# A minibinder on the surface of Endonuclease III

The starting design is a 72-residue helical minibinder that lays its first helix across bacterial Endonuclease III, a DNA repair enzyme.

Target sequence: MVQVEQVDGILRSLAVLYPDATTDLVHANPYELLVATILSAQTTDVRVNQVTPELFARYPDPHALAGASREDLEKILRPLGFFRAKAKSLEGLGKALVEEHDAVVPATRDELMKLPGVGRKTANVVLGNAFGIPAITVDTHVGRLTRRWGWTAHKDPVKAERDLMEIMPEDNWTIDCHRIIYHGRAVCHARAPKCGACELAELCPSAS

Starting design: DEQEYKKQIIQVLGDVYKENFAGDSPSSIDKVFFDSYVNLAKTGEVTDEQYDQFMKVAKEIFKDLPDFNLDQ

This is the structural model for those sequences.
């Protein structure tokens, strides 16, 4: 059974450690974030940020993207890996946004998840970071740290998300997930966590 | 071409590993992955068998990453 005091203590400490945590994906608007987040699958944010300046110069909005050729998209996306599938997703995305959404990125999870290349994680990233609609994004860090803290026992990200929604303050879901990610990268590593340097160690049942 | 595509995938998955598991102590499966990665980075041509074996190991390593699907 998770203790409210432990949850609050961990979240307060993370807010002190990482007050300005946010997405590493460079974007200027919801369209750019949606595209960048689709592109981030099976690759790194560094590689995404290397291609998006050229991509958005060529295809600055859904109307432009709807007119893109598959071959041009593949050329721009080449450094990402899985670029053929990503190019197919972007081709379909531009057309779907224009034809079904008046070239406006929808602000609901259900509508986002119907778009090519958009799963639940991508939808939650866009909702939280582009629209300010609180959402929990369970990546490998969020899943690992929240399991180590005893907040969930689930490895499945949808089931873990459900558990976290019951205990994390809704208004802060988006930024607290970023803070957890930052801590997972810096301190609470997968195989050799730096528990001796971890400011959360006294609240962590997994601390060694 | 198809060779360049496979080599790009191998390089990117090496970077994904480094990003998600930096600072981690390697397991035996990690050593298999790294040996394959290093060997294939040096080769001039990657056979379908070599690529398939690399992807099989990568799928095991990355199985717990959310929305991570290598069957595309």
């Amino acid at each position: 059974m998770v203790q409210v005091e432990q949850v609050d203590g961990i979240l307060r400490s993370l807010a002190v450690l990482y007050p300005d945590a946010t997405t590493d994906l460079v974007h200027a608007n919801p369209y750019e974030l949606l595209v960048a987040t689709i592109l981030s699958a099976q690759t790194t944010d560094v590689r995404v940020n290397q291609v998006t300046p050229e991509l958005f110069a060529r295809y600055p909005d859904p109307h432009a993207l709807a007119g893109a050729s598959r071959e041009d998209l593949e050329k721009i996306l080449r450094p990402l890996g899985f670029f053929r599938a990503k190019a197919k997703s972007l081709e379909g995305l531009g057309k779907a946004l224009v034809e079904e959404h008046d070239a406006v990125v929808p602000a609901t999870r259900d509508e986002l998840m119907k778009l090519p290349g958009v799963g639940r994680k991508t939808a939650n990233v866009v909702l939280g970071n582009a629209f300010g609609i609180p959402a929990i994004t369970v990546d490998t860090h969020v899943g690992r740290l929240t399991r180590r803290w005893g907040w969930t026992a689930h490895k499945d990200p949808v089931k873990a998300e459900r558990d976290l929604m019951e205990i994390m303050p809704e208004d802060n879901w988006t930024i607290d997930c970023h803070r957890i990610i930052y801590h997972g990268r810096a301190v609470c590593h997968a195989r050799a966590p730096k528990c001796g340097a971890c400011e959360l160690a006294e609240l962590c049942p997994s601390a060694s | 071409d198809e060779q360049e595509y496979k080599k790009q995938i191998i390089q990117v998955l090496g970077d994904v590993y480094k990003e998600n598991f930096a600072g981690d102590s390697p397991s035996s499966i990690d050593k298999v992955f790294f040996d394959s990665y290093v060997n294939l980075a040096k080769t001039g041509e990657v056979t379908d068998e070599q690529y398939d074996q690399f992807m099989k190991v990568a799928k095991e390593i990355f199985k717990d990453l959310p929305d991570f699907n290598l069957d595309q």

Helix 1 runs from the target's Arg84, past the Pro79–Phe82 loop, to Arg47, Thr43 and Thr44. The binder's Asp30 pairs with target Arg191, and its tail reaches target Gln42, Lys121 and Thr140.

All structures and outcomes here are computed, and none is confirmed by experiment. Each mutant is compared with its parent, the best design so far, and every replacement is in the binder.

## The end of helix 1 and the loops

The predicted binding verdict on E19R with D67Q is worse. In the parent, Glu19 rests on target Thr44, while Asp67 hydrogen-bonds to target Gln42 and Lys121. The mutant cannot be placed reliably, though losing two acids may suit this basic surface poorly.

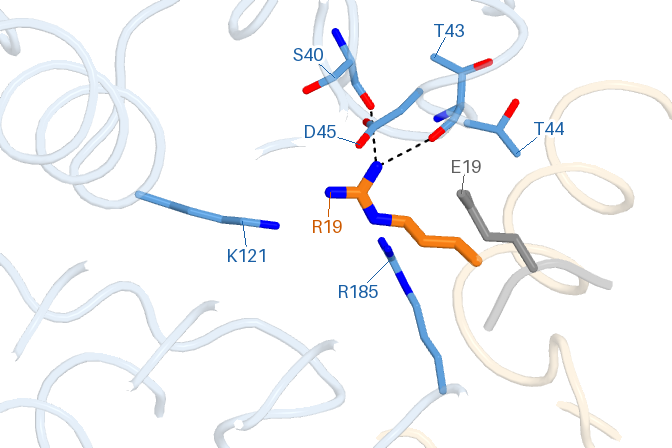
E19R, with the old side chain gray, the new one orange, and target residues including Thr43, Thr44 and Asp45 blue. Dashes in these pictures mark polar contacts in a single prediction; the text goes by what most predictions agree on, which may be fewer bonds.

For E19L with G23Q, the computed call is strongly unfavorable. Glu19 again gives way beside target Thr44, whereas Gly23 has no stable contact to lose. Without a trustworthy pose, the cost could lie in either the lost acid or a less flexible loop.

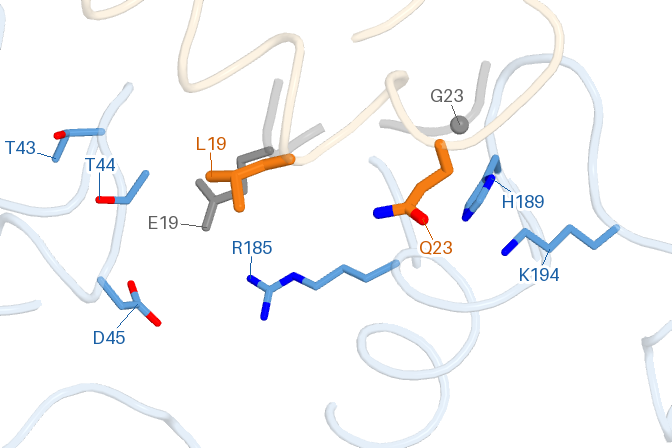
E19L and G23Q, with target Thr44, Arg185 and His189.

V16N is predicted to reduce affinity sharply. The parent's Val16 sits against target Thr43, and the mutant finds no convincing placement. Asparagine is polar and a poor helix former, so it probably cannot replace that small nonpolar contact.

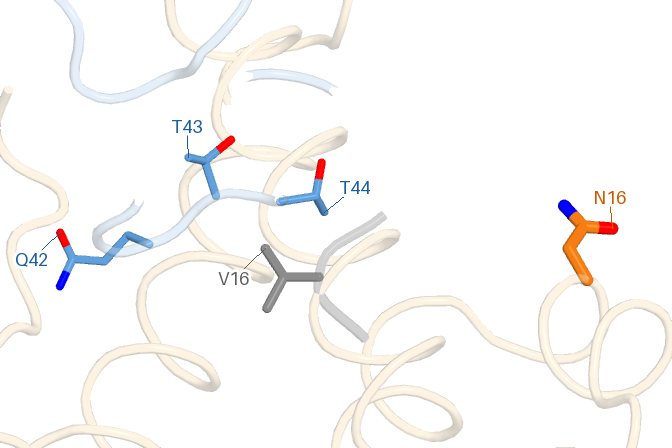
V16N laid onto the parent's pose, beside target Gln42, Thr43 and Thr44.

With F21M and D67Q, predicted binding holds steady. Met21 settles against target Ala190 and Arg191, which Phe21 only grazes, while Gln67 still touches target Lys121 but gives up the hydrogen bonds of Asp67. Gain and loss may cancel, or D67Q may be harmless, which would implicate E19R in the earlier decline. The starting design remains the parent.

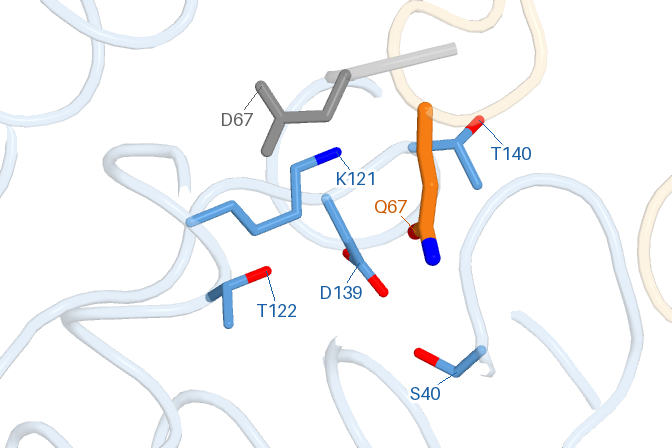
D67Q, with target Lys121, Asp139 and Thr140.

## Along helix 1 and into the following loop

I9N draws a favorable call for modelled binding. Ile9 lies against target Gly81 and Phe82; Asn9 keeps the Phe82 contact and adds a hydrogen bond to its backbone. Loops often leave peptide groups available, and satisfying one likely explains the gain. This mutant becomes the parent.

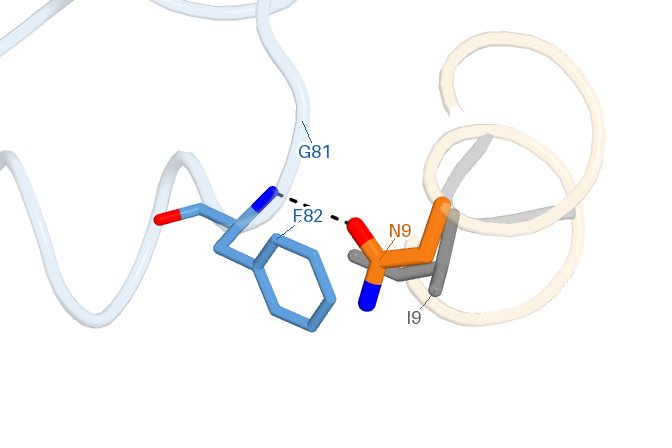
I9N, with target Gly81 and Phe82.

D15E with N20E is predicted to enhance affinity. Glu15 preserves the salt bridge to target Arg47. Where Asn20 only brushes target His141, Glu20 meets target Thr140 and hydrogen-bonds to it. Longer reach and glutamate's preference for helices could both help, but neither replacement is tested alone. Both are carried forward.

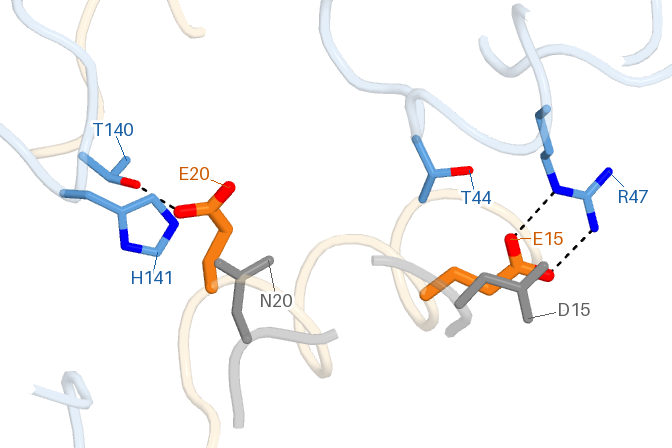
N20E and D15E, with target Arg47, Thr140 and His141.

The computed verdict on Q11I with A22P is improved binding. Position 11 only skims target Arg47 before and after. Pro22 trades alanine's backbone hydrogen bond with target Arg191 for contact with target His189, while the binder's Tyr17 and Asp24 engage that arginine and Phe21 meets target Ala190. Proline may set the loop in a useful shape, although its share is not isolated. Both join the parent.

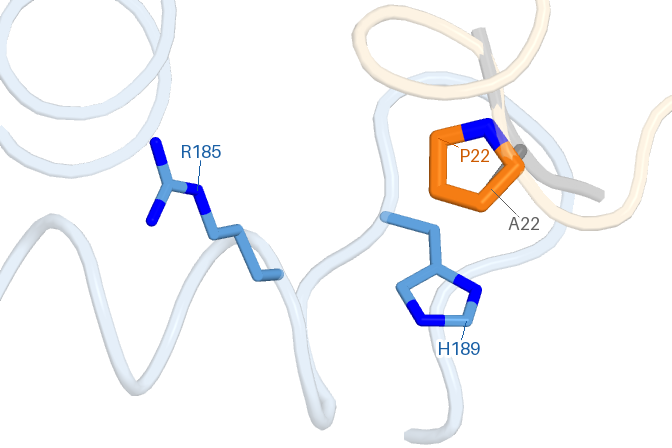
A22P, with target Arg185 and His189.

## The target's Phe82 and Arg191 loops

For Y5F with N9T, the predicted effect on binding is strongly unfavorable. Phe5 keeps tyrosine's contacts with target Phe82, Phe83 and Arg84, but Thr9 touches Phe82 without the hydrogen bond to its backbone. Threonine may be too short to make it, though the missing tyrosine hydroxyl could also matter.

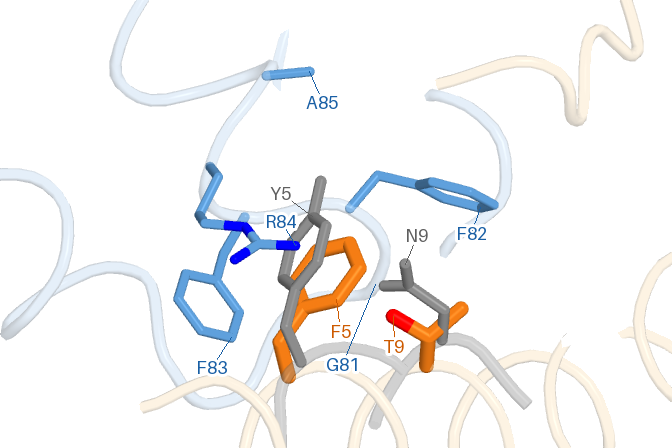
Y5F and N9T, with target Phe82, Phe83 and Arg84.

D24Q is modelled as affinity-neutral and is not kept. The salt bridge to target Arg191 becomes a hydrogen bond, and the binder's Tyr17 and Phe21 let go of that arginine. A charge at position 24 seems dispensable.

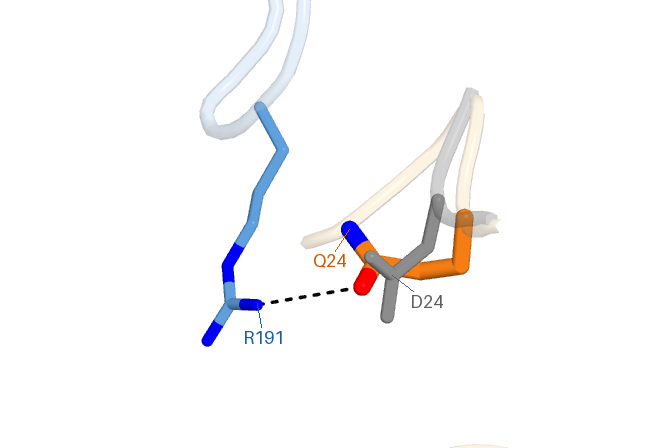
D24Q, with target Arg191.

With Y5M and D24E, predicted binding worsens. Met5 retains target Phe83 and Arg84 but loses Phe82, while Glu24 keeps the salt bridge to target Arg191 with less packing. I suspect the missing ring, since a flexible chain offers less flat surface to that patch.

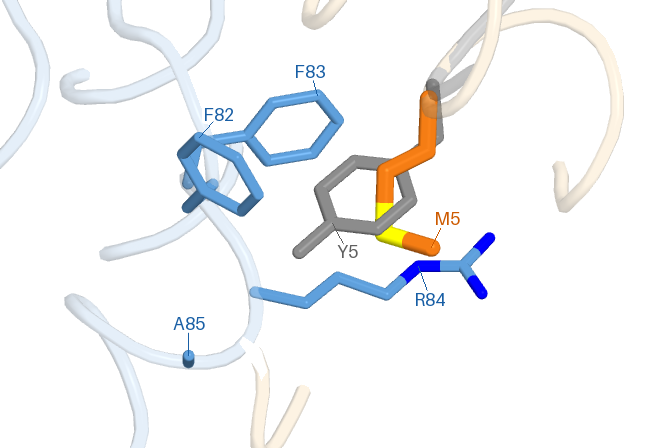
Y5M, with target Phe82, Phe83 and Arg84.

The computed call on V12Y with D24Y is strongly unfavorable. Val12 fits among target Thr43, Arg47 and Gly81. Tyr12 hydrogen-bonds to that threonine, but the binder shifts, its Val16 leaves target Thr43, and Tyr24 finds no lasting partner in place of target Arg191. Crowding at position 12 is plausible, though both replacements may contribute.

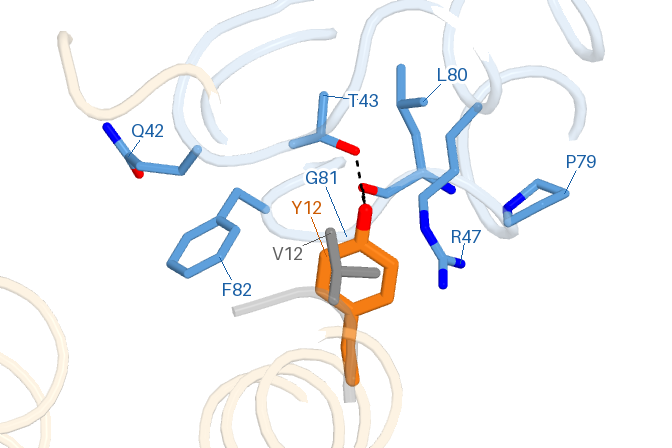
V12Y, with target Thr43, Arg47, Leu80 and Gly81.

Y5L with Q8W is expected to reduce affinity greatly. Leu5, like methionine, loses target Phe82. Trp8 keeps glutamine's hydrogen bond to the target's Pro79 backbone and reaches its Arg47 and Arg78, but leaves Phe83. The new contacts apparently cannot make up for poorer packing against the phenylalanines.

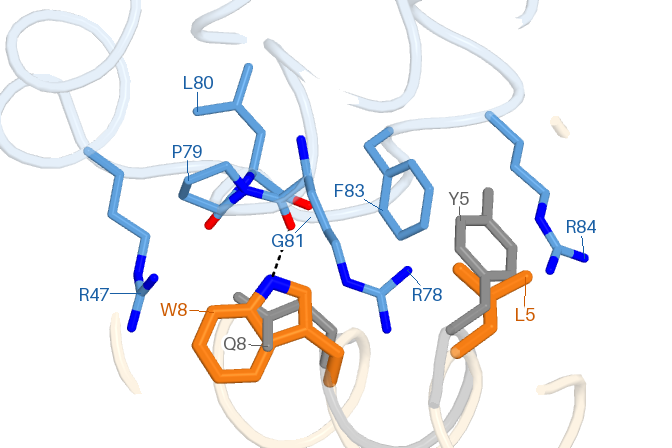
Q8W and Y5L, with target Arg47, Pro79, Phe83 and Arg84.

The predicted verdict on F21Y is steady binding, and the parent stands. The ring stays on target Ala190 but leaves Arg191, which also loses its hydrogen bond from the binder's Tyr17. This edge of the interface appears forgiving.

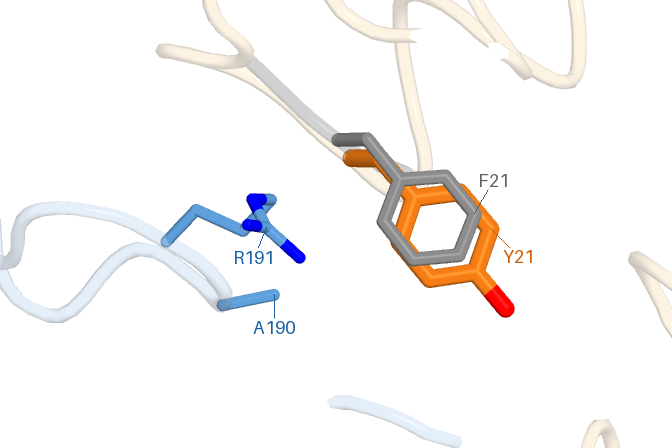
F21Y, with target Ala190 and Arg191.

## The rim of the interface

E2D with L65V receives a favorable call for predicted binding. Asp2 keeps the salt bridge to target Arg84, Val65 draws back from target Thr140 where leucine rested, and the binder's Glu4 gains contact with target Phe83. The shorter acid may seat the helix closer, but the contacts do not clearly explain the gain. Both replacements are kept.

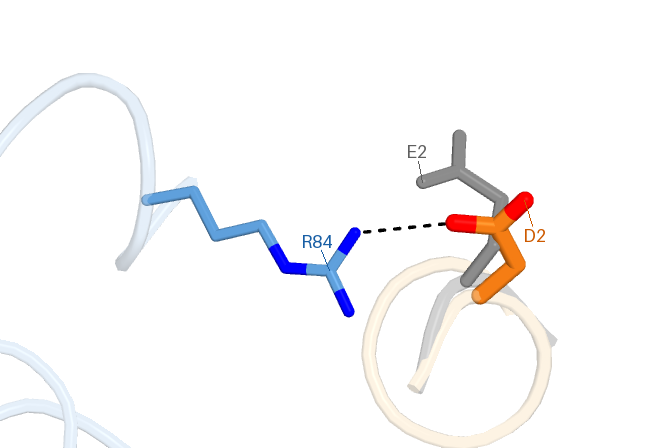
E2D, with target Arg84.

D24E alone is predicted to be affinity-neutral and is set aside. Either acid lies against target Arg191 and forms the salt bridge. That strengthens the case against Y5M in the earlier pair, albeit on a different parent.

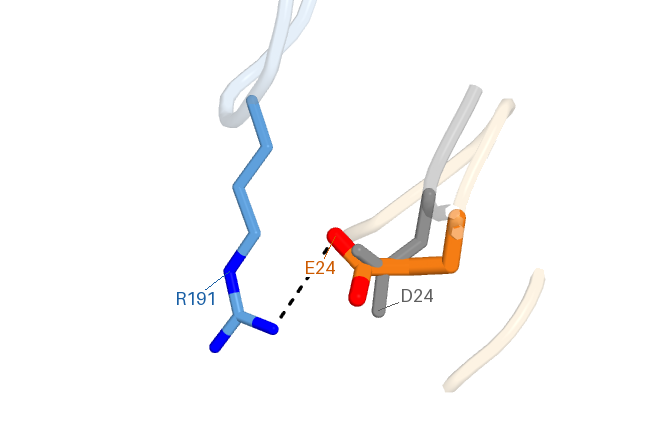
D24E, with target Arg191.

With D24T, modelled binding stays about level, leaving the parent unchanged. Thr24 touches target Arg191 without a salt bridge, and the binder's Pro22 picks up target His141. Again the charge looks optional.

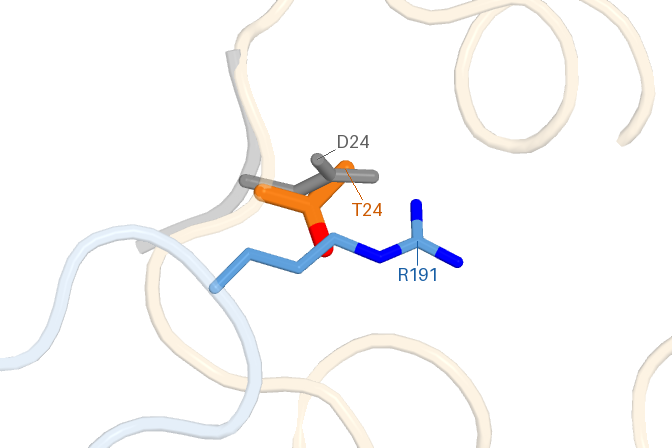
D24T, with target Arg191.

## The interface as a whole

The best design carries E2D, I9N, Q11I, D15E, N20E, A22P and L65V. Its predicted binding ranks far above that of the start, and its interface is modelled with confidence.

Final design: DDQEYKKQNIIVLGEVYKEEFPGDSPSSIDKVFFDSYVNLAKTGEVTDEQYDQFMKVAKEIFKDVPDFNLDQ

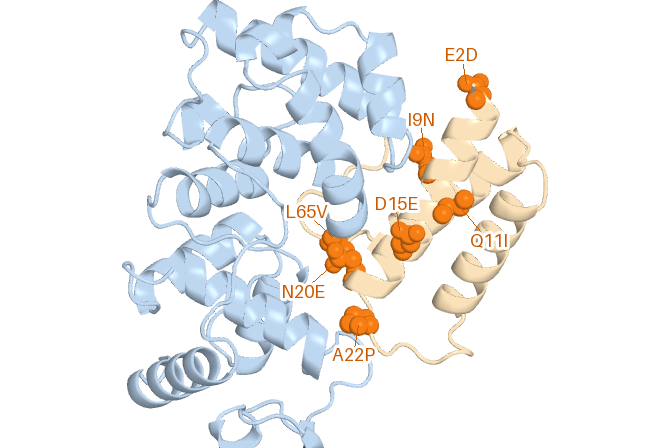
The final complex, with the target pale blue, the binder pale orange and side chains that differ from the start as orange spheres.

The predictions favor a binder whose first helix fits closely against the target's Pro79–Arg84 stretch and Thr43. That means tyrosine at binder position 5, asparagine at 9 to hydrogen-bond with the target's Phe82 backbone, and compact nonpolar side chains at 12 and 16.

Around this core, the favored design has acids at 2 and 15 facing target Arg84 and Arg47, glutamates at 19 and 20 against target Thr44 and Thr140, and proline at 22 beside target His189, although all these positions were changed only in pairs. Near target Arg191 there is more freedom: binder position 21 accepts tyrosine, and 24 accepts glutamate, glutamine or threonine.

The predictions argue against asparagine at 16 and, on evidence from paired replacements, against removing the ring at 5, shortening the side chain at 9, giving up Glu19, or putting bulky aromatics at 8 or 12.